Client: A cysteine sits in a helix at this site, surrounded by small hydrophobic residues. The target is a KEOPS complex subunit from a Candidatus Bathyarchaeota archaeon, possibly a single domain of it, and the binder is a nanobody, numbered sequentially.

Target: MGWLVRGLERATLKLKYPSRRIAEAIALAITPDNEKAPPGLRIETQIENSNLIASVYCERGLDSLTATLDDLLACIQAAERVLSATQHAQKASQL

Starting binder: QVQLQESGGGLVQPGGSLTLSCAASGYTISGWIVGWFRQAPGKENEGVAAISPNGNVTTYADSVKGRFTISRDNAKDTVYLRMNSLKPEDTAIYYCASVRYGLSRSGRLEYWGQGTQVTVSS

The predicted pose of the binder on its target:
């Protein structure tokens, strides 16, 4: 798990959901407008079947990447709670 | 100041209808997941309905499917819960909540309203 400092760090999350439409709803809530993002920080999302793939690209150092990941995961959890609190097929995603 | 405000609650007879509103102020509700939750006396908070940022995905608790409809009007920064065929079991304080990731701010943004009372009683 080491990383080499080149000014760019990357982390990728893959999350499985009960359906593609749920994954898309989560993606919409967590995908920022990267043109308004702080310099050196970008978040991209992609849907693959019913999986959400979220990638964080960070040139602001490992502490910043880690803080961004923590915040993103907390937001994903909150979004899942809002949507899945009304789901009875309750395959609650764990992060 | 950022706020969600519920309105439209009240007393209604069984079989009646109400429409709740959840109005956002201080921010634009588009881009946010919004949910309605309720808490009856002596019970835990439970999810009722939720709607995706663009409105394309809606979810409902089984106990309200077919009777309740969630919708949103992003131009008015408002989300609605239309409640039909109300039952005494629907009596609760109803809360709306919105969630989004705030990249230019630190982390998760989550706002809750203060609640509106719905009472279904003969």
């Amino acid at each position: 798990m080491g990383w080499l400092v080149r000014g760019l760090e990357r982390a990728t999350l893959k999350l499985k959901y009960p359906s593609r439409r749920i994954a898309e709803a989560i993606a919409l809530a967590i995908t920022p407008d990267n043109e308004k993002a702080p310099p050196g920080l970008r978040i991209e999302t992609q849907i693959e079947n019913s999986n959400l793939i979220a990638s964080v690209y960070c040139e602001r150092g490992l502490d910043s990447l880690t803080a961004t990941l923590d915040d993103l995961l907390a937001c994903i959890q909150a979004a899942e709670r809002v949507l899945s609190a009304t789901q009875h097929a309750q395959k609650a995603s764990q992060l | 100041q950022v706020q969600l405000q519920e309105s439209g609650g009240g007393l209604v007879q069984p079989g009646g209808s109400l429409t709740l509103s959840c109005a956002a102020s201080g921010y634009t509700i588009s881009g946010w997941i919004v949910g309605w939750f309720r808490q009856a006396p002596g019970k835990e908070n439970e999810g009722v309905a939720a709607i995706s940022p663009n409105g394309n995905v809606t979810t409902y608790a089984d106990s309200v499917k077919g009777r309740f409809t969630i919708s949103r009007d992003n131009a008015k920064d408002t989300v609605y819960l239309r409640m039909n065929s109300l039952k005494p079991e629907d009596t609760a304080i109803y809360y709306c909540a919105s969630v989004r990731y705030g990249l230019s701010r630190s982390g998760r943004l989550e706002y809750w309203g203060q609640g509106t009372q719905v009472t279904v009683s003969s």

Consultant: That is the target's Cys75. Every structure and binding verdict here is a prediction from a modeled interface, not a measurement.

Client: Rate T59S/Y101R: helps, hurts, or neutral? In CDR2, Thr59 grazes target Leu83. In CDR3, Tyr101 makes a backbone hydrogen bond to target Ala29 and packs against Ile30, Ile43, Asp71, Leu72 and Cys75.

Consultant: Hurts, by prediction, and no reliable pose emerges. Arginine probably suits that largely nonpolar pocket poorly, though the swaps aren't separated.

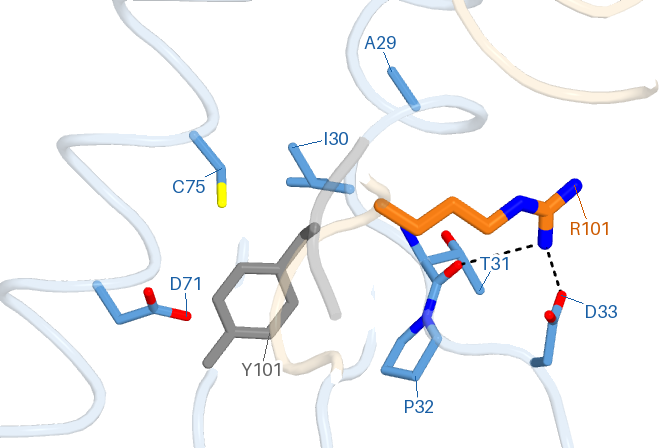
Y101R near target Ala29, Ile30, Asp71 and Cys75, with the old side chain gray, the new one orange and the target blue. These views use one predicted model apiece and draw its polar contacts as dashes; the text goes by what most predictions agree on, which may be fewer bonds.

Client: After G35Y/S52M, is predicted binding more or less avid? CDR1's Gly35 brushes target Val82, and CDR2's Ser52 rests on target Ala25.

Consultant: Much less avid, the prediction suggests, with no settled pose. Both swaps add bulk near target helices, so either may crowd them.

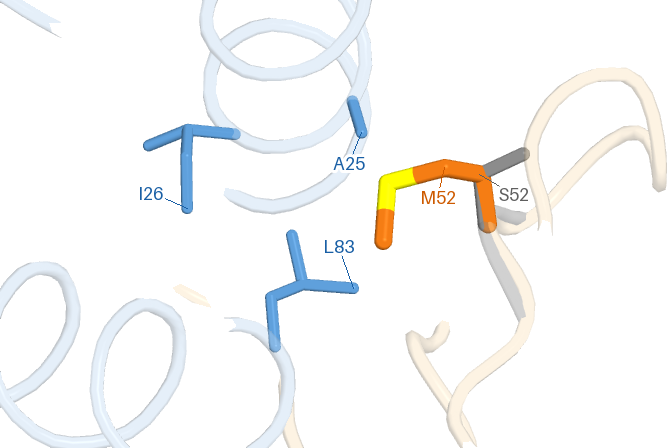
S52M overlaid on the template's pose, beside target Ala25, Ile26 and Leu83.

Client: Is S104L an improvement? Ser104 in CDR3 skims target Lys36 and Pro38.

Consultant: No; predicted binding is about the same. Leucine packs on Lys36, and binder Glu110 gains a salt bridge to target Arg81, to no evident benefit. The template, our best design so far, stays.

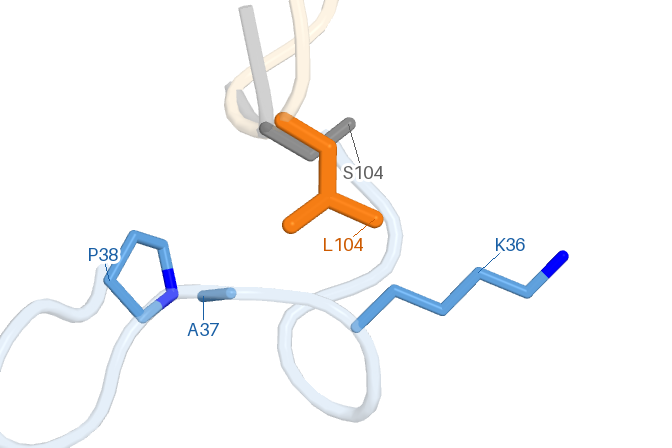
S104L beside target Lys36, Ala37 and Pro38.

Client: How would you rate V99L? Val99 in CDR3 lies on target Ala78 and Ala79.

Consultant: It is predicted to help, and becomes the template. Leucine covers the same alanines, perhaps more snugly, while binder Phe37 and Trp112 pick up target Leu95.

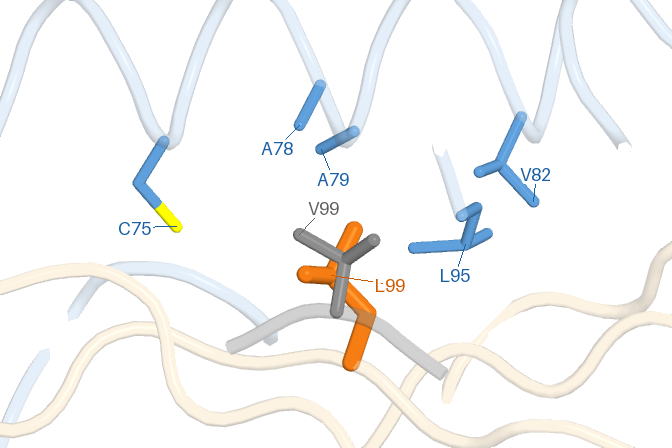
V99L among target Cys75, Ala78, Ala79 and Val82.

Client: Is Y101R/G107S/E110V predicted to bind more or less avidly? Tyr101 fills the pocket by target Cys75, while Gly107 grazes target Asp71 and Glu110 touches target Leu95, all from CDR3.

Consultant: Far less avidly, as modeled, without a dependable pose. Arg101 is common to this mutant and the first, making it the suspect, although it is never tested alone.

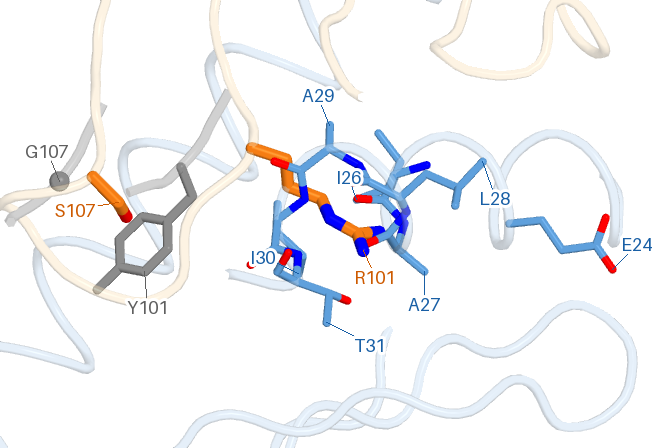
Y101R and G107S overlaid on the template's pose, near target Ala27, Leu28, Ala29 and Ile30.

Client: Does Y101F, in that same pocket, improve predicted binding?

Consultant: No; it is computed to be neither better nor worse, so tyrosine stays. Phenylalanine keeps the packing and the backbone bond to target Ala29, suggesting the hydroxyl is dispensable. Binder Phe37 lets go of target Leu95 at no apparent cost.

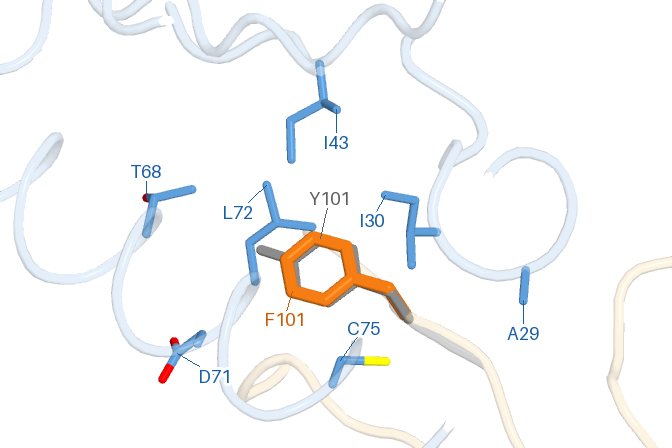
Y101F among target Ala29, Ile30, Ile43, Leu72 and Cys75.

Client: Rate Y101I/S104L. The tyrosine occupies its pocket, and Ser104 just reaches target Lys36.

Consultant: It hurts badly in the prediction, leaving no credible pose. S104L was neutral earlier, which points to Ile101. A short, branched side chain probably cannot fill the space a ring does.

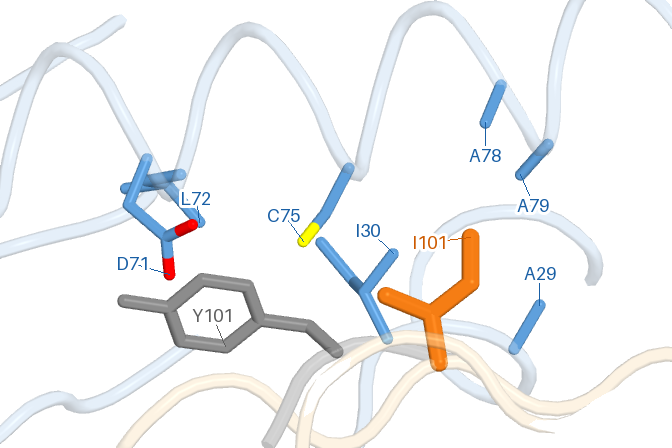
Y101I near target Ala29, Ile30, Leu72 and Cys75.

Client: Is modeled binding more avid or less after N56Y? Asn56 in CDR2 hydrogen-bonds through its backbone to target Arg21.

Consultant: Far less avid, the model suggests. The bond survives, and binder Phe37 loses target Leu95, but that also happened with the neutral Y101F. The contacts don't explain this drop.

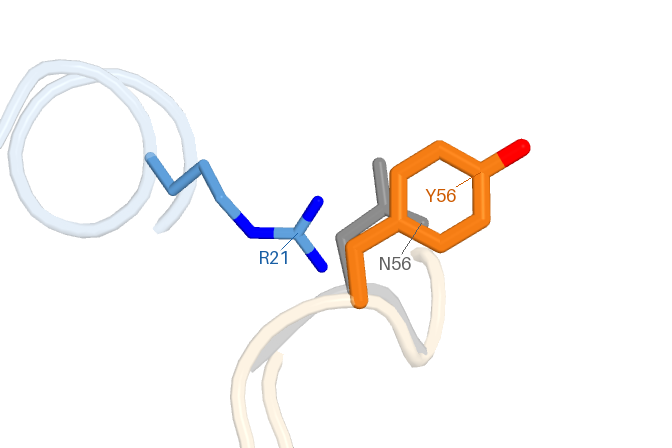
N56Y beside target Arg21.

Client: Is I33S an improvement? Ile33 in CDR1 packs against target Ala29, Ala79, Val82 and Leu83.

Consultant: No, a large predicted regression, with no trustworthy pose. Small, polar serine presumably leaves that hydrophobic patch uncovered.

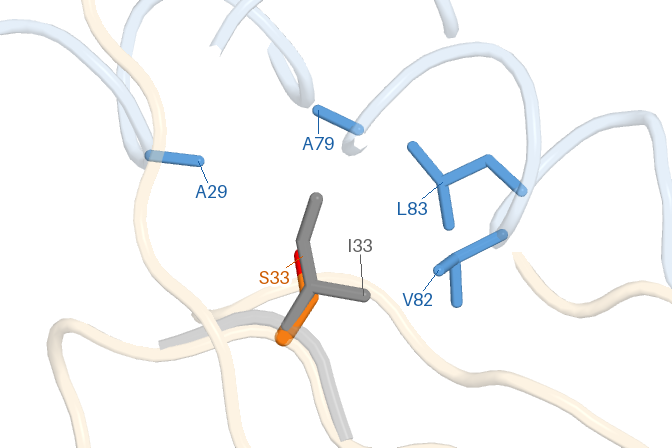
I33S overlaid on the template's pose, facing target Ala29, Ala79, Val82 and Leu83.

Client: Does I33L/L103G help or hurt? Ile33 covers that patch, and CDR3's Leu103 lies on target Pro32, Ala37, Leu41 and Ile43.

Consultant: It helps, by prediction, and both swaps enter the template. Leu33 keeps target Ala79, Val82 and Leu83, while Gly103 makes no lasting contact. Binder Arg100 loses its hydrogen bond to target Thr31, and Phe37 and Trp112 release target Leu95. These losses don't explain a gain, and neither swap can be credited alone.

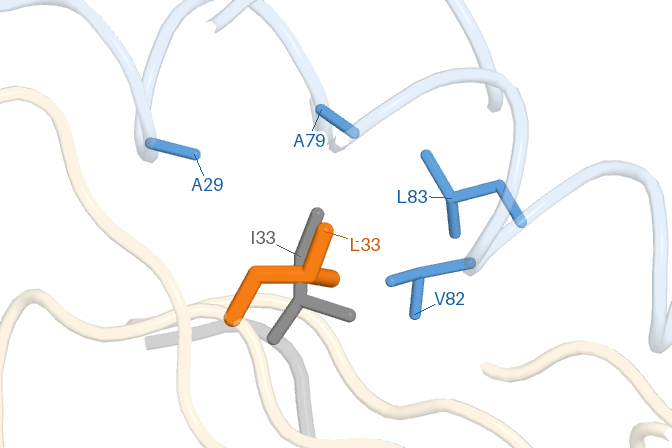
I33L against target Ala29, Ala79, Val82 and Leu83.

Client: After S106F, is computed binding more or less avid? Ser106 in CDR3 has no consistent partner on the target.

Consultant: More avid, it seems from the model, so it is carried forward. The ring packs on target Pro32, Ala37, Pro38, Leu41 and Ile43, probably refilling the nonpolar patch Leu103 vacated. Binder Arg108 also gains a backbone hydrogen bond to target Asp71 and packs on Ala74.

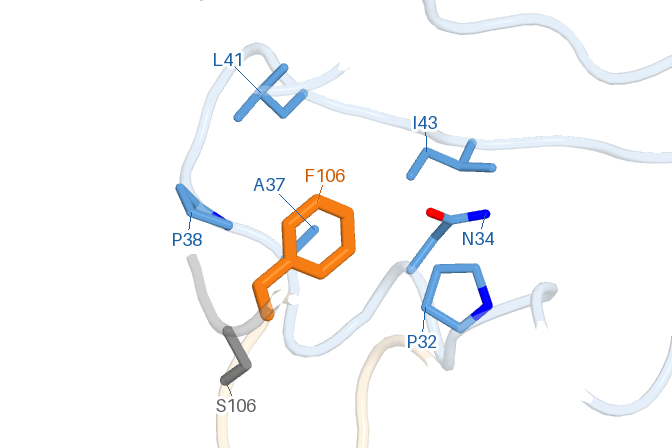
S106F, with the earlier binder overlaid on the new pose, near target Pro32, Ala37, Pro38, Leu41 and Ile43.

Client: Does A50T improve on that? Ala50 in CDR2 touches target Val82 and Leu83.

Consultant: No, a predicted regression. Threonine has the same partners, so the contacts give no clear reason. Its branch and hydroxyl may fit a tight, nonpolar spot less well.

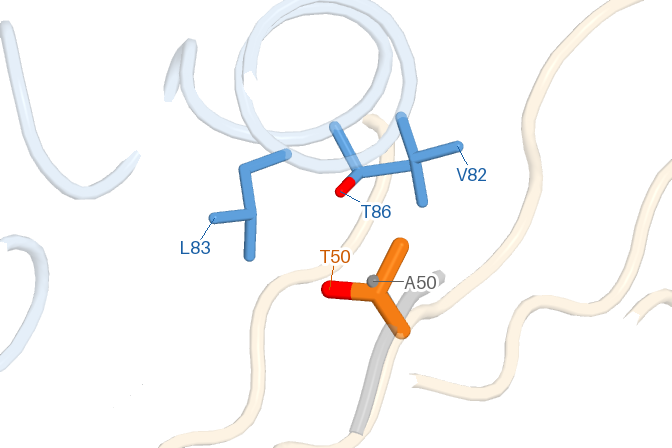
A50T beside target Val82, Leu83 and Thr86.

Client: Rate L33E/Y101D. Leu33 sits on the patch around target Val82, and Tyr101 in the pocket by target Cys75.

Consultant: It is predicted to hurt severely, and no convincing pose remains. Burying carboxylates on hydrophobic surfaces is costly, and target Asp71 might repel the new aspartate. Either swap could be responsible.

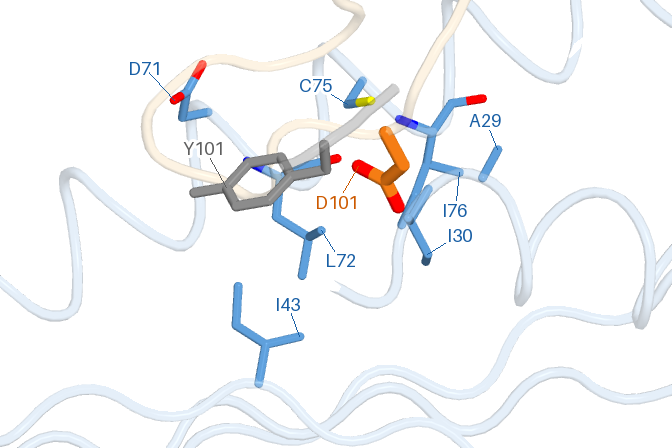
Y101D overlaid on the template's pose, among target Ile30, Ile43, Asp71, Leu72 and Cys75.

Client: Is G35L expected to be more or less avid? Gly35 only brushes target Val82.

Consultant: Much less avid, as computed. Leucine reaches target Val82 and Leu95, but binder Phe37 loses Val82, and Phe106 loses target Pro32 and Ala37. Binder Arg108 gains target Ala78 but nears the like-charged Arg81. The added bulk seems to shift the binder out of place.

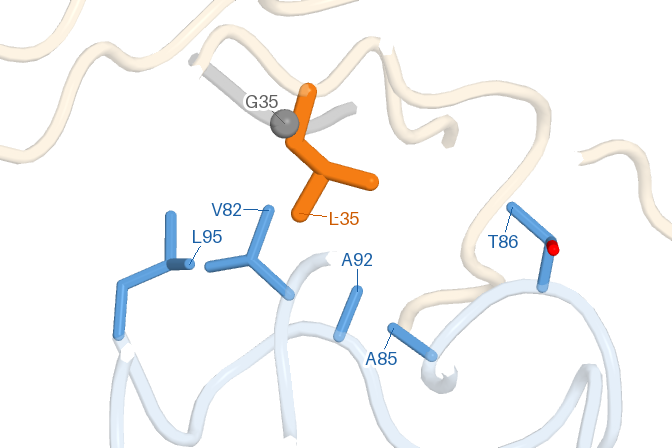
G35L near target Val82, Ala85, Thr86 and Leu95.

Client: Is P53G/L99V/G107R an improvement? CDR2's Pro53 packs on target Leu28 and Ala29, Leu99 on target Cys75, Ala78 and Ala79, and Gly107 grazes target Asp71.

Consultant: Yes, a predicted improvement, and the new template. Gly53 only skims Leu28, Val99 keeps Ala78, and Arg107 still hardly meets Asp71. Binder Arg100 regains its bond to target Thr31 and Phe106 adds target Asp33, while binder Asn56 loses target Arg21. The loops may settle better, but no swap is isolated, and Leu99 is evidently not essential.

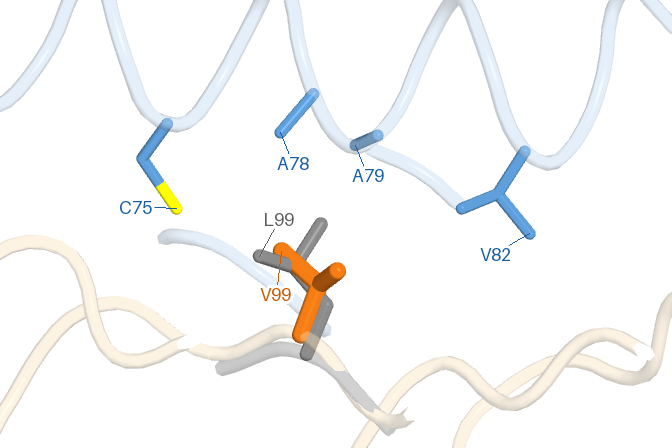
L99V near target Cys75, Ala78, Ala79 and Val82.

Client: Helps or hurts for R100F/F106H? Arg100 in CDR3 bonds to the backbone of target Thr31, and Phe106 covers the patch around target Pro38.

Consultant: Hurts greatly, by prediction. Phe100 merely brushes target Ala29, Asp33 and Cys75, and His106 holds no stable contact. Losing both the hydrogen bond and the hydrophobic cover probably outweighs binder Asn56 regaining target Arg21.

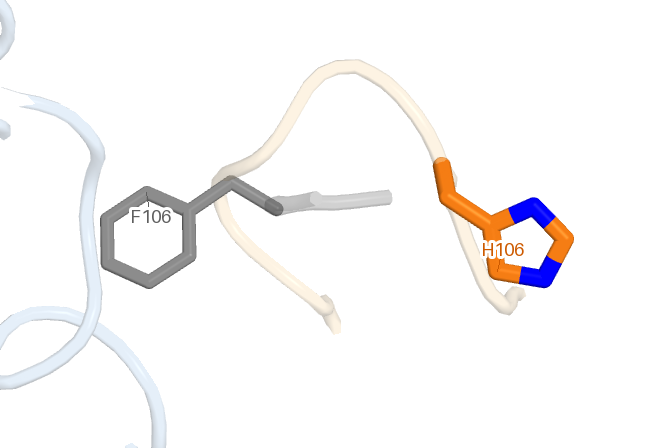
F106H, with the earlier binder overlaid on the new pose and no target residue close enough to draw.

Client: After L33D/G35Y/T58M, is predicted binding more or less avid? Leu33 packs on target Ala79, Val82 and Leu83, Gly35 grazes Val82, and CDR2's Thr58 has no regular contact.

Consultant: Far less avid in the prediction, with no reliable pose. Polarity at binder position 33 and bulk at 35 have each fared badly alone, so both are plausible causes. Met58's part is unknown.

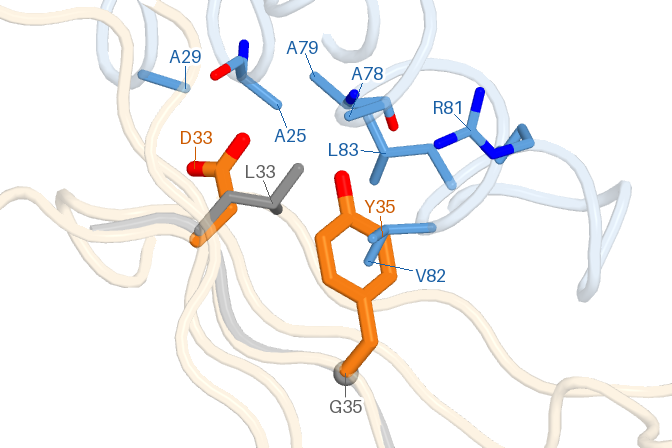
L33D and G35Y overlaid on the template's pose, facing target Ala29, Ala79, Val82 and Leu83.

Client: Which design comes out best?

Consultant: The one carrying I33L/P53G/L103G/S106F/G107R, with position 99 back at valine. It is predicted to bind far better than the start, with a confidently modeled interface.

Its sequence: QVQLQESGGGLVQPGGSLTLSCAASGYTISGWLVGWFRQAPGKENEGVAAISGNGNVTTYADSVKGRFTISRDNAKDTVYLRMNSLKPEDTAIYYCASVRYGGSRFRRLEYWGQGTQVTVSS

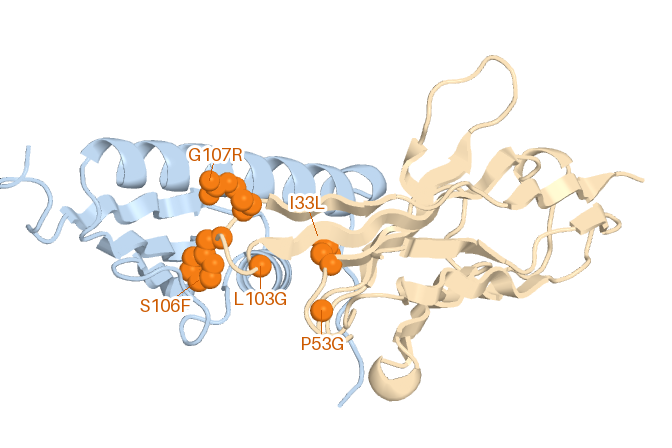
The final complex, with the target pale blue, the binder pale orange and side chains that differ from the start as orange spheres.

Client: So what does this target want from a binder?

Consultant: The predictions favor nonpolar cover at three places. The pocket lined by target Ile30, Ile43, Leu72 and Cys75 takes tyrosine or phenylalanine at binder position 101, with a backbone bond to target Ala29. Target Ala79, Val82 and Leu83 take leucine or isoleucine at 33. The patch around target Pro32, Pro38 and Leu41 takes phenylalanine at 106, tested with glycine at 103.

Around these, the predictions favor keeping the binder's Gly35 and Ala50 small, valine or leucine at 99, and probably Arg100 for its bond to target Thr31. They argue against polar or charged side chains at 33, charged ones or isoleucine at 101, bulk at 35 and tyrosine at 56.